# Substitutions in a minibinder against a Deinococcus universal stress protein

Our target is a universal stress protein from Deinococcus.

Target sequence: MDVPDGQPAAHEVVVVAIAAEDTAARLIRRGGQLAERLHGELHVVTVRSEPLTQEQARLLDVCREITAALGGHFEVLEPGEGMGAALVGYSRRVHATQMVMGETSRSRWAELLRGDIIKYVLRQTRGVDVHVISRD

Starting minibinder: NDEEEEANEVYFTINSEDDKAEKDEDRGNRITFYIPRKHVKEQLEDPEALVAELDDDDDPLVIYLAKKAAKHLKFLAAQ

The two are predicted to dock like this:
Amino acid sequence: MDVPDGQPAAHEVVVVAIAAEDTAARLIRRGGQLAERLHGELHVVTVRSEPLTQEQARLLDVCREITAALGGHFEVLEPGEGMGAALVGYSRRVHATQMVMGETSRSRWAELLRGDIIKYVLRQTRGVDVHVISRD
Amino acid sequence: NDEEEEANEVYFTINSEDDKAEKDEDRGNRITFYIPRKHVKEQLEDPEALVAELDDDDDPLVIYLAKKAAKHLKFLAAQ
């Protein structure tokens, strides 16, 4: 049943998981479009890894700027017990309803099904819509 | 723009569970894969071959999702 205009349906929270790579900006924009269509929040997160190269740091600065322009929150997460745990932990804290992640450049879409992150997310969350966006 | 981008992609959605649930808040996850339309026939593998690459050590969740995905991929590749 559709709700009338002006009444909130369910509060949507979109979490976009990125890495410091050149495709991250596209992923952020796709997540922002989703958040806009849902009238929800946009969160862009990346899990801290080894010290970044200068280029990787610049890429993350660009991602931060794009996120801000979209009205979103940009967060760098500590890995703790692993990348999947960090992502799920954040998603739970912000009550994520949507998660967005990208395909790696070296993997067929099916190899993502074997990835530790996808499996972890699916096992540790319920009722979340997960979007896996392929690179051209 | 959003309309042009959507026209250049196909997508399919898989439920993480075959749950005929009475409990909406307890539903499983929905996973949507977005694939560029131009790559559907050229980059999609034989879906059954992809499932055959899985072995006994693979996670049952992965096997389940792959079998569901194979049905969608066969449909998309036939278009």

Every structure and binding effect here is computed rather than measured, and could be mistaken.

## F33M

We begin in the binder's second strand, where Phe33 rests against the target's Leu113 and Val132. In silico, F33M should not alter affinity. Methionine keeps Leu113 and trades the valine for the target's Leu112, so one hydrophobic side chain seems to stand in for another. We keep the starting design.

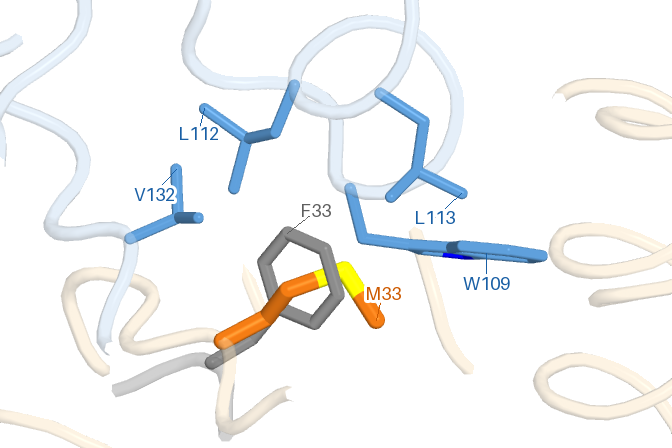
F33M near Leu112, Leu113 and Val132, with the old side chain gray, the new one orange and the target's residues blue. In every panel, a dashed line is a polar contact in that particular model; some don't hold up in repeat predictions, and the text doesn't count them.

## E9K

Glu9, in the binder's first strand, forms salt bridges with the target's Arg26 and Arg30. Assuming the binder acquires E9K, the complex is predicted to be as stable as before. Lysine gives up the bridges and hydrogen-bonds to the backbone of the target's Ser134, which may compensate. Glu9 stays.

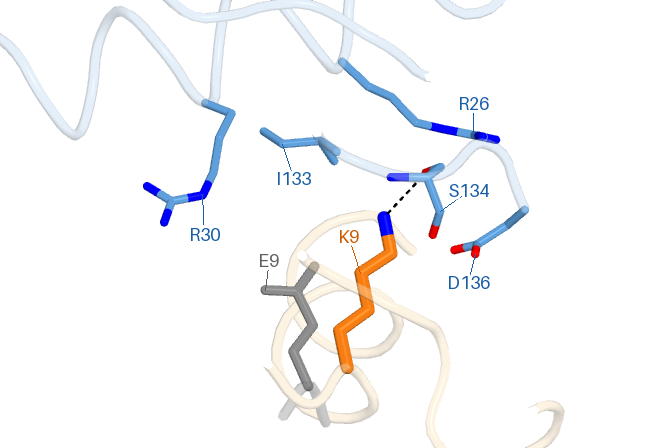
E9K with the target's Arg26, Arg30 and Ser134.

## H39R

Now look at the binder's second helix, where His39 only grazes the target's Asp136. The H39R mutant is predicted to perform better than the starting design. Arginine forms a salt bridge with the target's Glu103 and hydrogen-bonds to the backbone of Ser107 and Arg135. Its length and charge probably let it reach partners that histidine misses. This becomes the best design so far.

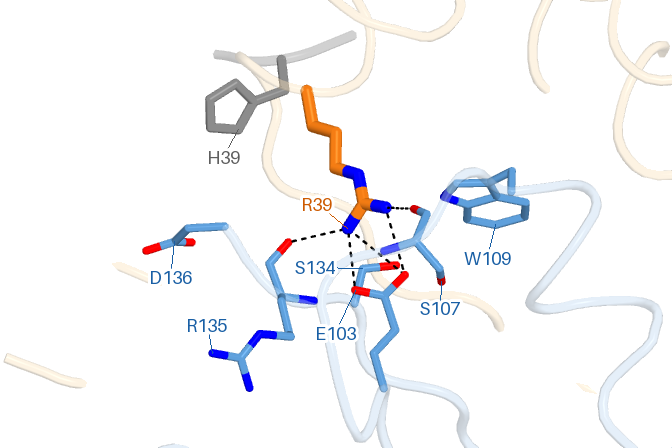
H39R with the target's Glu103, Ser107, Arg135 and Asp136.

## R27E

The binder's loop residue Arg27 lies against the target's Gly127, hydrogen-bonds to its backbone and forms a salt bridge with Asp129. When R27E is applied, binding is expected to weaken. Glutamate holds no lasting contact, and the binder's Arg30 loses its backbone pairing with the target's Val128. Placing an acid near Asp129 may be the trouble. We keep arginine.

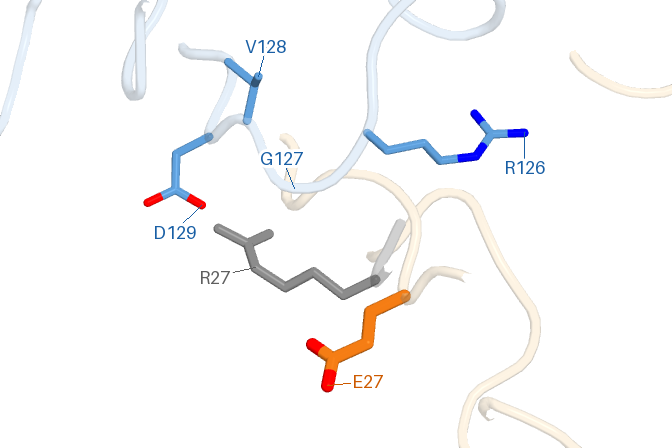
R27E with the target's Gly127, Val128 and Asp129.

## E6I

Glu6, in the binder's first helix, leans on the target's Arg30 and pairs with its charge. In silico, E6I should leave affinity unchanged. Isoleucine still touches that arginine, suggesting that the salt bridge adds little. We leave this substitution behind.

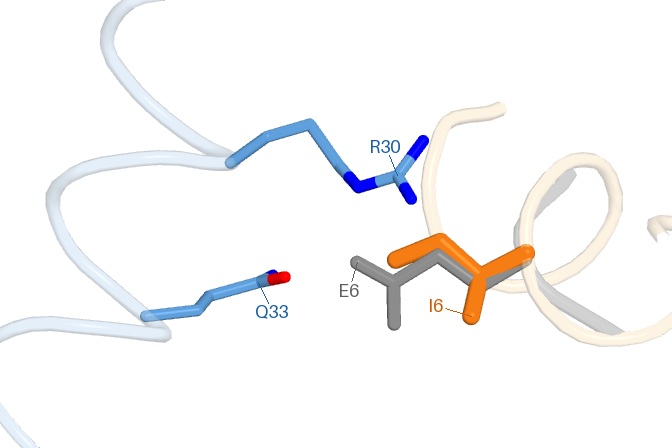
E6I with the target's Arg30 and Gln33.

## F33Y

Back to the binder's Phe33, which now meets the target's Trp109, Leu113 and Val132. With F33Y, the modelled complex is as stable as before. Tyrosine exchanges Trp109 for Leu112 and keeps the rest. The added hydroxyl appears tolerated but finds no partner, and phenylalanine stays.

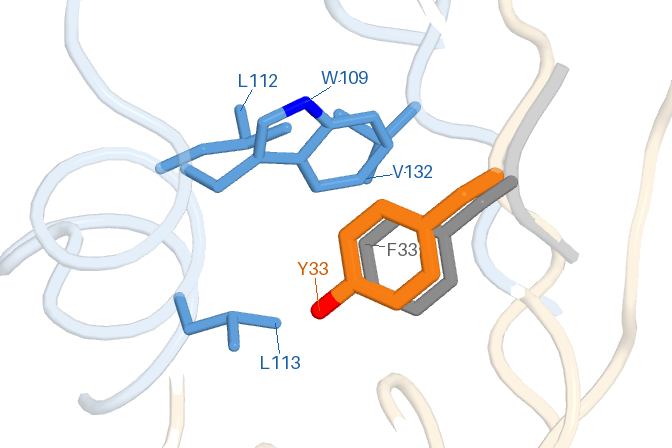
F33Y with the target's Trp109, Leu112, Leu113 and Val132.

## Y34L

Next door, the binder's Tyr34 hydrogen-bonds to the target's His131, lies against His131 and Ile133, and pairs its backbone with Val132 and Ser134. The Y34L mutant is predicted to perform worse than the best design so far. Leucine preserves the backbone pairing and the Ile133 contact but loses His131 entirely. That is the likely cost, and we keep tyrosine.

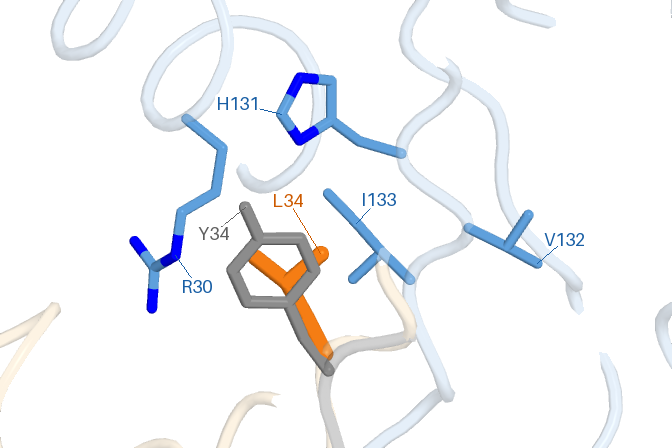
Y34L with the target's His131, Val132 and Ile133.

## Y34R

Here arginine replaces the same tyrosine, the binder's partner for the target's His131 and Ile133. When Y34R is applied, the predicted interaction weakens. Arginine does hydrogen-bond to His131, but no longer lies snugly against it, and it brings positive charge near the target's Arg30. Together with leucine, this suggests that the ring's fit against His131 matters, so Tyr34 remains.

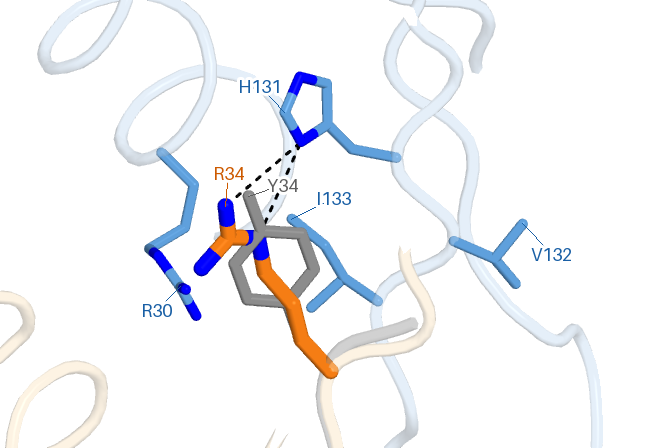
Y34R with the target's Arg30, His131 and Ile133.

## G28N

Gly28, in the binder's loop, just brushes the target's Arg126 and Gly127. In silico, G28N should not change affinity. Asparagine is equally distant from them and apparently has little to grip. We keep glycine.

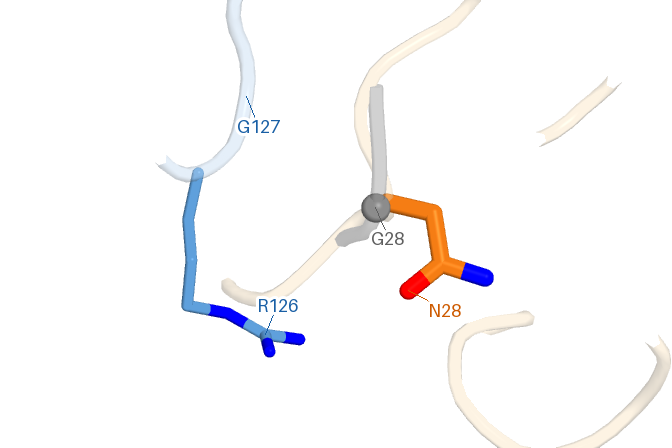
G28N with the target's Arg126 and Gly127.

## D26N

In the same binder loop, Asp26 hydrogen-bonds through its backbone to the target's Arg126. Assuming the binder acquires D26N, we expect an equally stable complex. Asparagine makes the same bond, presumably because a backbone contact does not need the side chain's charge. Asp26 stays.

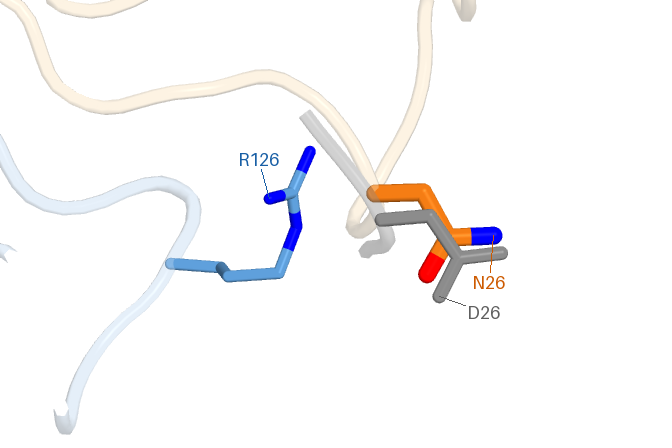
D26N with the target's Arg126.

## N29Q

The binder's Asn29 nestles among the target's Leu122, Arg126 and Val128. It hydrogen-bonds to the Thr125 side chain and to the backbone of Thr125, Gly127 and Val128. The N29Q mutant performs worse in the model than the best design so far. Glutamine loses Arg126 and the bonds to the Thr125 and Gly127 backbone, while the binder's Asp26 and Arg27 also lose hydrogen bonds. The amide is the same, so the extra methylene probably overshoots a tight site. We keep asparagine.

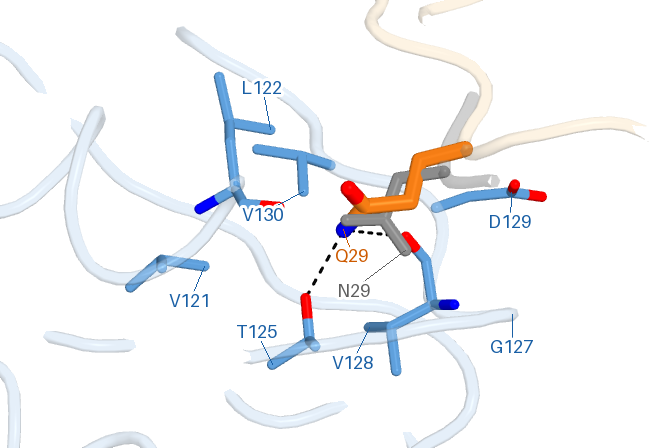
N29Q with the target's Leu122, Thr125, Gly127 and Val128.

## P47I

Pro47 sits in the binder's second helix and has no consistent contact with the target. When P47I is applied, binding is predicted to strengthen. Isoleucine settles against the target's Trp109 and Ala110, and the binder's Gln43 gains a hydrogen bond to the target's Glu103. Covering this hydrophobic patch probably helps, and removing a proline may also steady the helix. H39R+P47I is now the best design so far.

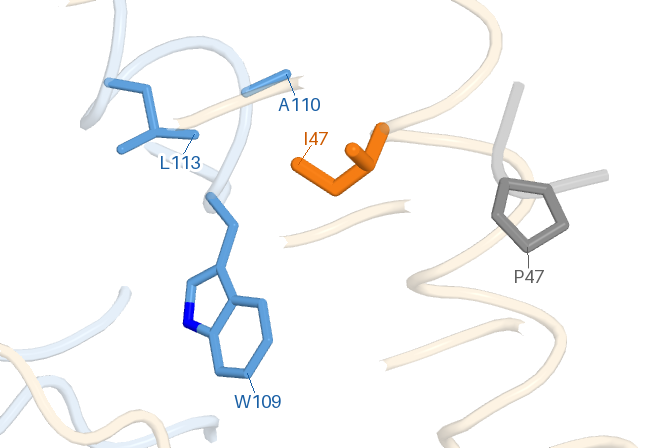
P47I with the target's Trp109, Ala110 and Leu113, the old binder laid onto the new pose.

## R39H

The binder's Arg39 now bridges to the target's Glu103, hydrogen-bonds to Ser134 and the Arg135 backbone, and touches Asp136, while sitting near the like-charged Arg108. In silico, R39H should not alter affinity. Histidine makes only a hydrogen bond to the backbone of the target's Asp136. Notice that arginine's earlier advantage is no longer evident with Ile47 present, perhaps because that nearby positive charge offsets it. We carry Arg39 forward nonetheless.

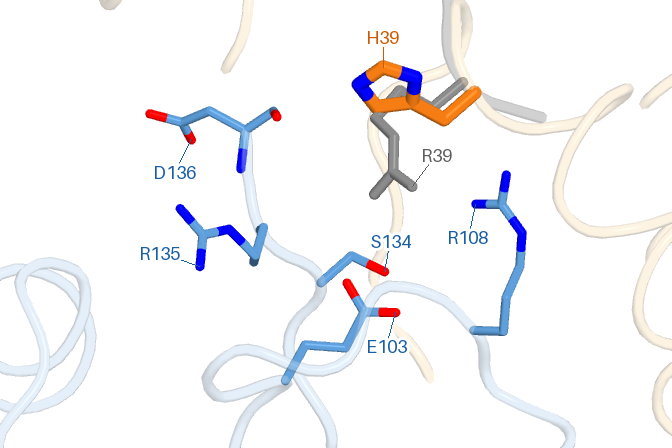
R39H with the target's Glu103, Arg108, Ser134, Arg135 and Asp136.

## D26E

At this point the binder's Asp26 only skims the target's Arg126. With D26E, the complex is predicted to be as stable as before. Glutamate's backbone hydrogen-bonds to that arginine, but no salt bridge forms. The side chain again seems unimportant, and we keep aspartate.

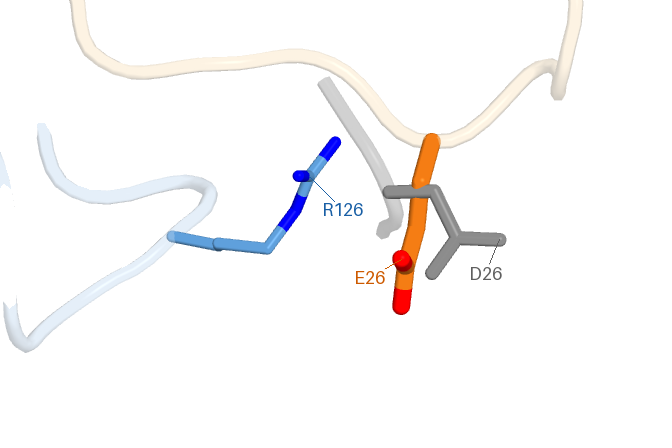
D26E with the target's Arg126.

## E53D

Glu53, in the binder's second helix, forms a salt bridge with the target's Arg114. The E53D mutant is predicted to perform on par with the best design so far. Aspartate keeps the bridge, probably because the flexible arginine can meet either acid. Glu53 stays.

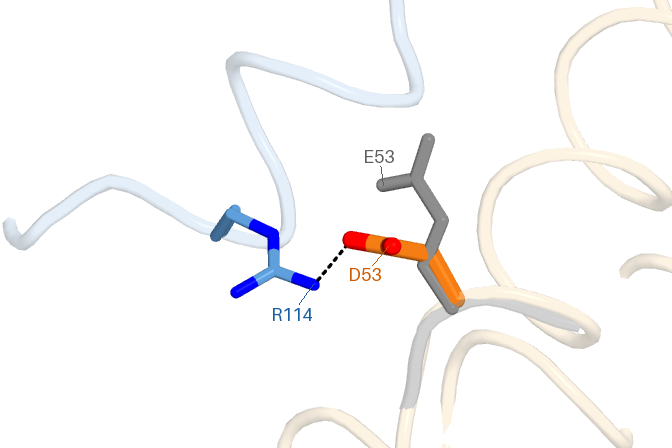
E53D with the target's Arg114.

## R27F

We return to the binder's Arg27 and its bonds to the target's Gly127 and Asp129. When R27F is applied, predicted binding persists unchanged. Phenylalanine finds no stable contact, though the binder's Glu25 gains a salt bridge with the target's Arg123. Arginine's contacts thus look dispensable, and glutamate may have suffered from its charge, although it was tried before Ile47 arrived. We keep Arg27.

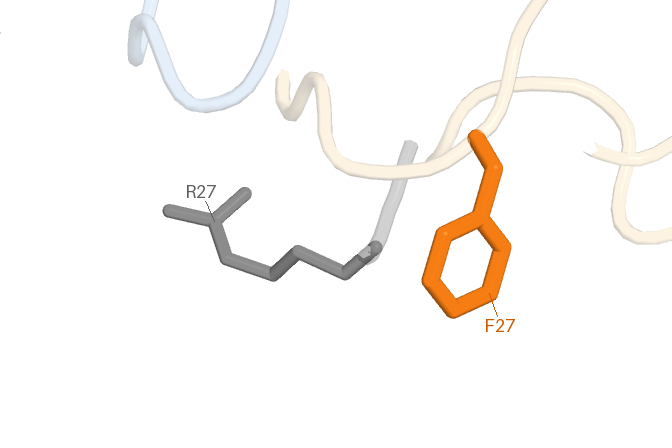
R27F, with the old binder laid onto the new pose and no target residue close enough to draw.

## D59E

Asp59, in the loop before the binder's third helix, touches the target's Lys119 and forms a salt bridge with Arg123. In silico, D59E should not alter affinity. Glutamate bridges to both, while the binder's Ile35 loses its target contacts. Gains and losses may cancel, and aspartate stays.

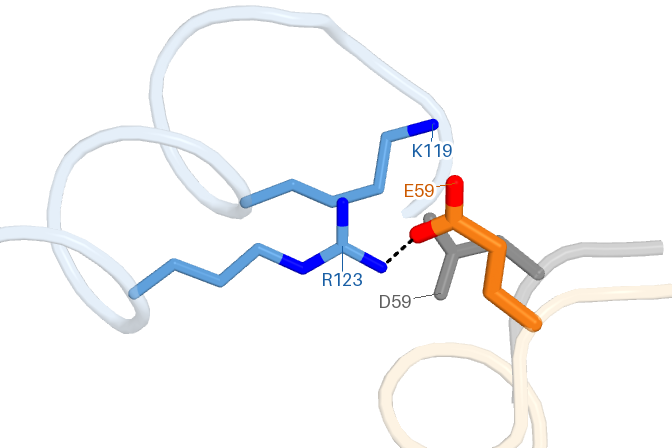
D59E with the target's Lys119 and Arg123.

## F33A

The binder's Phe33 currently contacts the target's Trp109 and Val132. Assuming the binder acquires F33A, the modelled complex is as stable as before. Alanine reaches only the tryptophan, and the contacts do not explain why losing the ring costs so little. We retain phenylalanine.

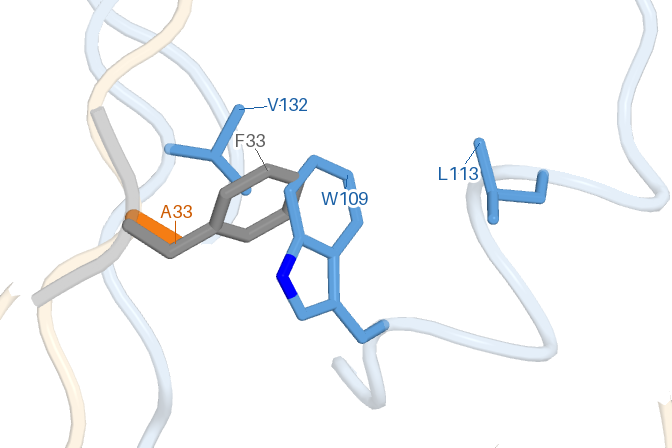
F33A with the target's Trp109, Leu113 and Val132.

## L61Y

Leu61, in the binder's third helix, lies against the target's Lys119, Leu122 and Arg123. The L61Y mutant is predicted to match the best design so far. Tyrosine loses Lys119 and keeps the others, suggesting room for a ring but no reward. Leucine stays.

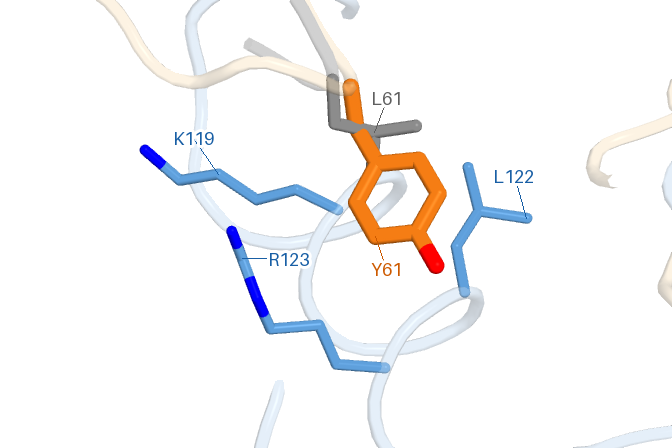
L61Y with the target's Lys119, Leu122 and Arg123.

## What the target wants

The best design overall is H39R+P47I, predicted to bind far better than the start, with a confidently modelled interface.

Final sequence: NDEEEEANEVYFTINSEDDKAEKDEDRGNRITFYIPRKRVKEQLEDIEALVAELDDDDDPLVIYLAKKAAKHLKFLAAQ

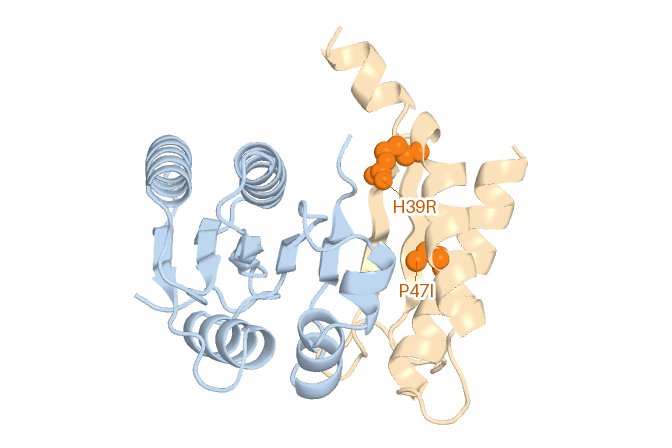
The final complex, with the target pale blue, the binder pale orange and the side chains changed by H39R+P47I as orange spheres.

So what do the predictions favor? The binder's second strand pairs its backbone with the target's strand, from Val128 to Ser134. Around that pairing, they favor a short amide at binder position 29, fitted to the target's Thr125 loop, and tyrosine at 34, against the target's His131.

They also favor hydrophobic isoleucine at binder position 47, covering the target's Trp109 and Ala110. Arginine at 39 reaches the target's Glu103, though its predicted benefit shows only before Ile47 is added. The binder's Ile31, Leu50, Val62 and Leu65 cover the target's Leu113 and Leu122, but are untested. Either acid serves at 53 and 59, facing the target's basic residues, and binder positions 6, 9, 26, 28, 33 and 61 tolerate the substitutions tried.

The predictions argue against lengthening the binder's Asn29, replacing its Tyr34 with leucine or arginine, or putting glutamate at position 27, near the target's Asp129.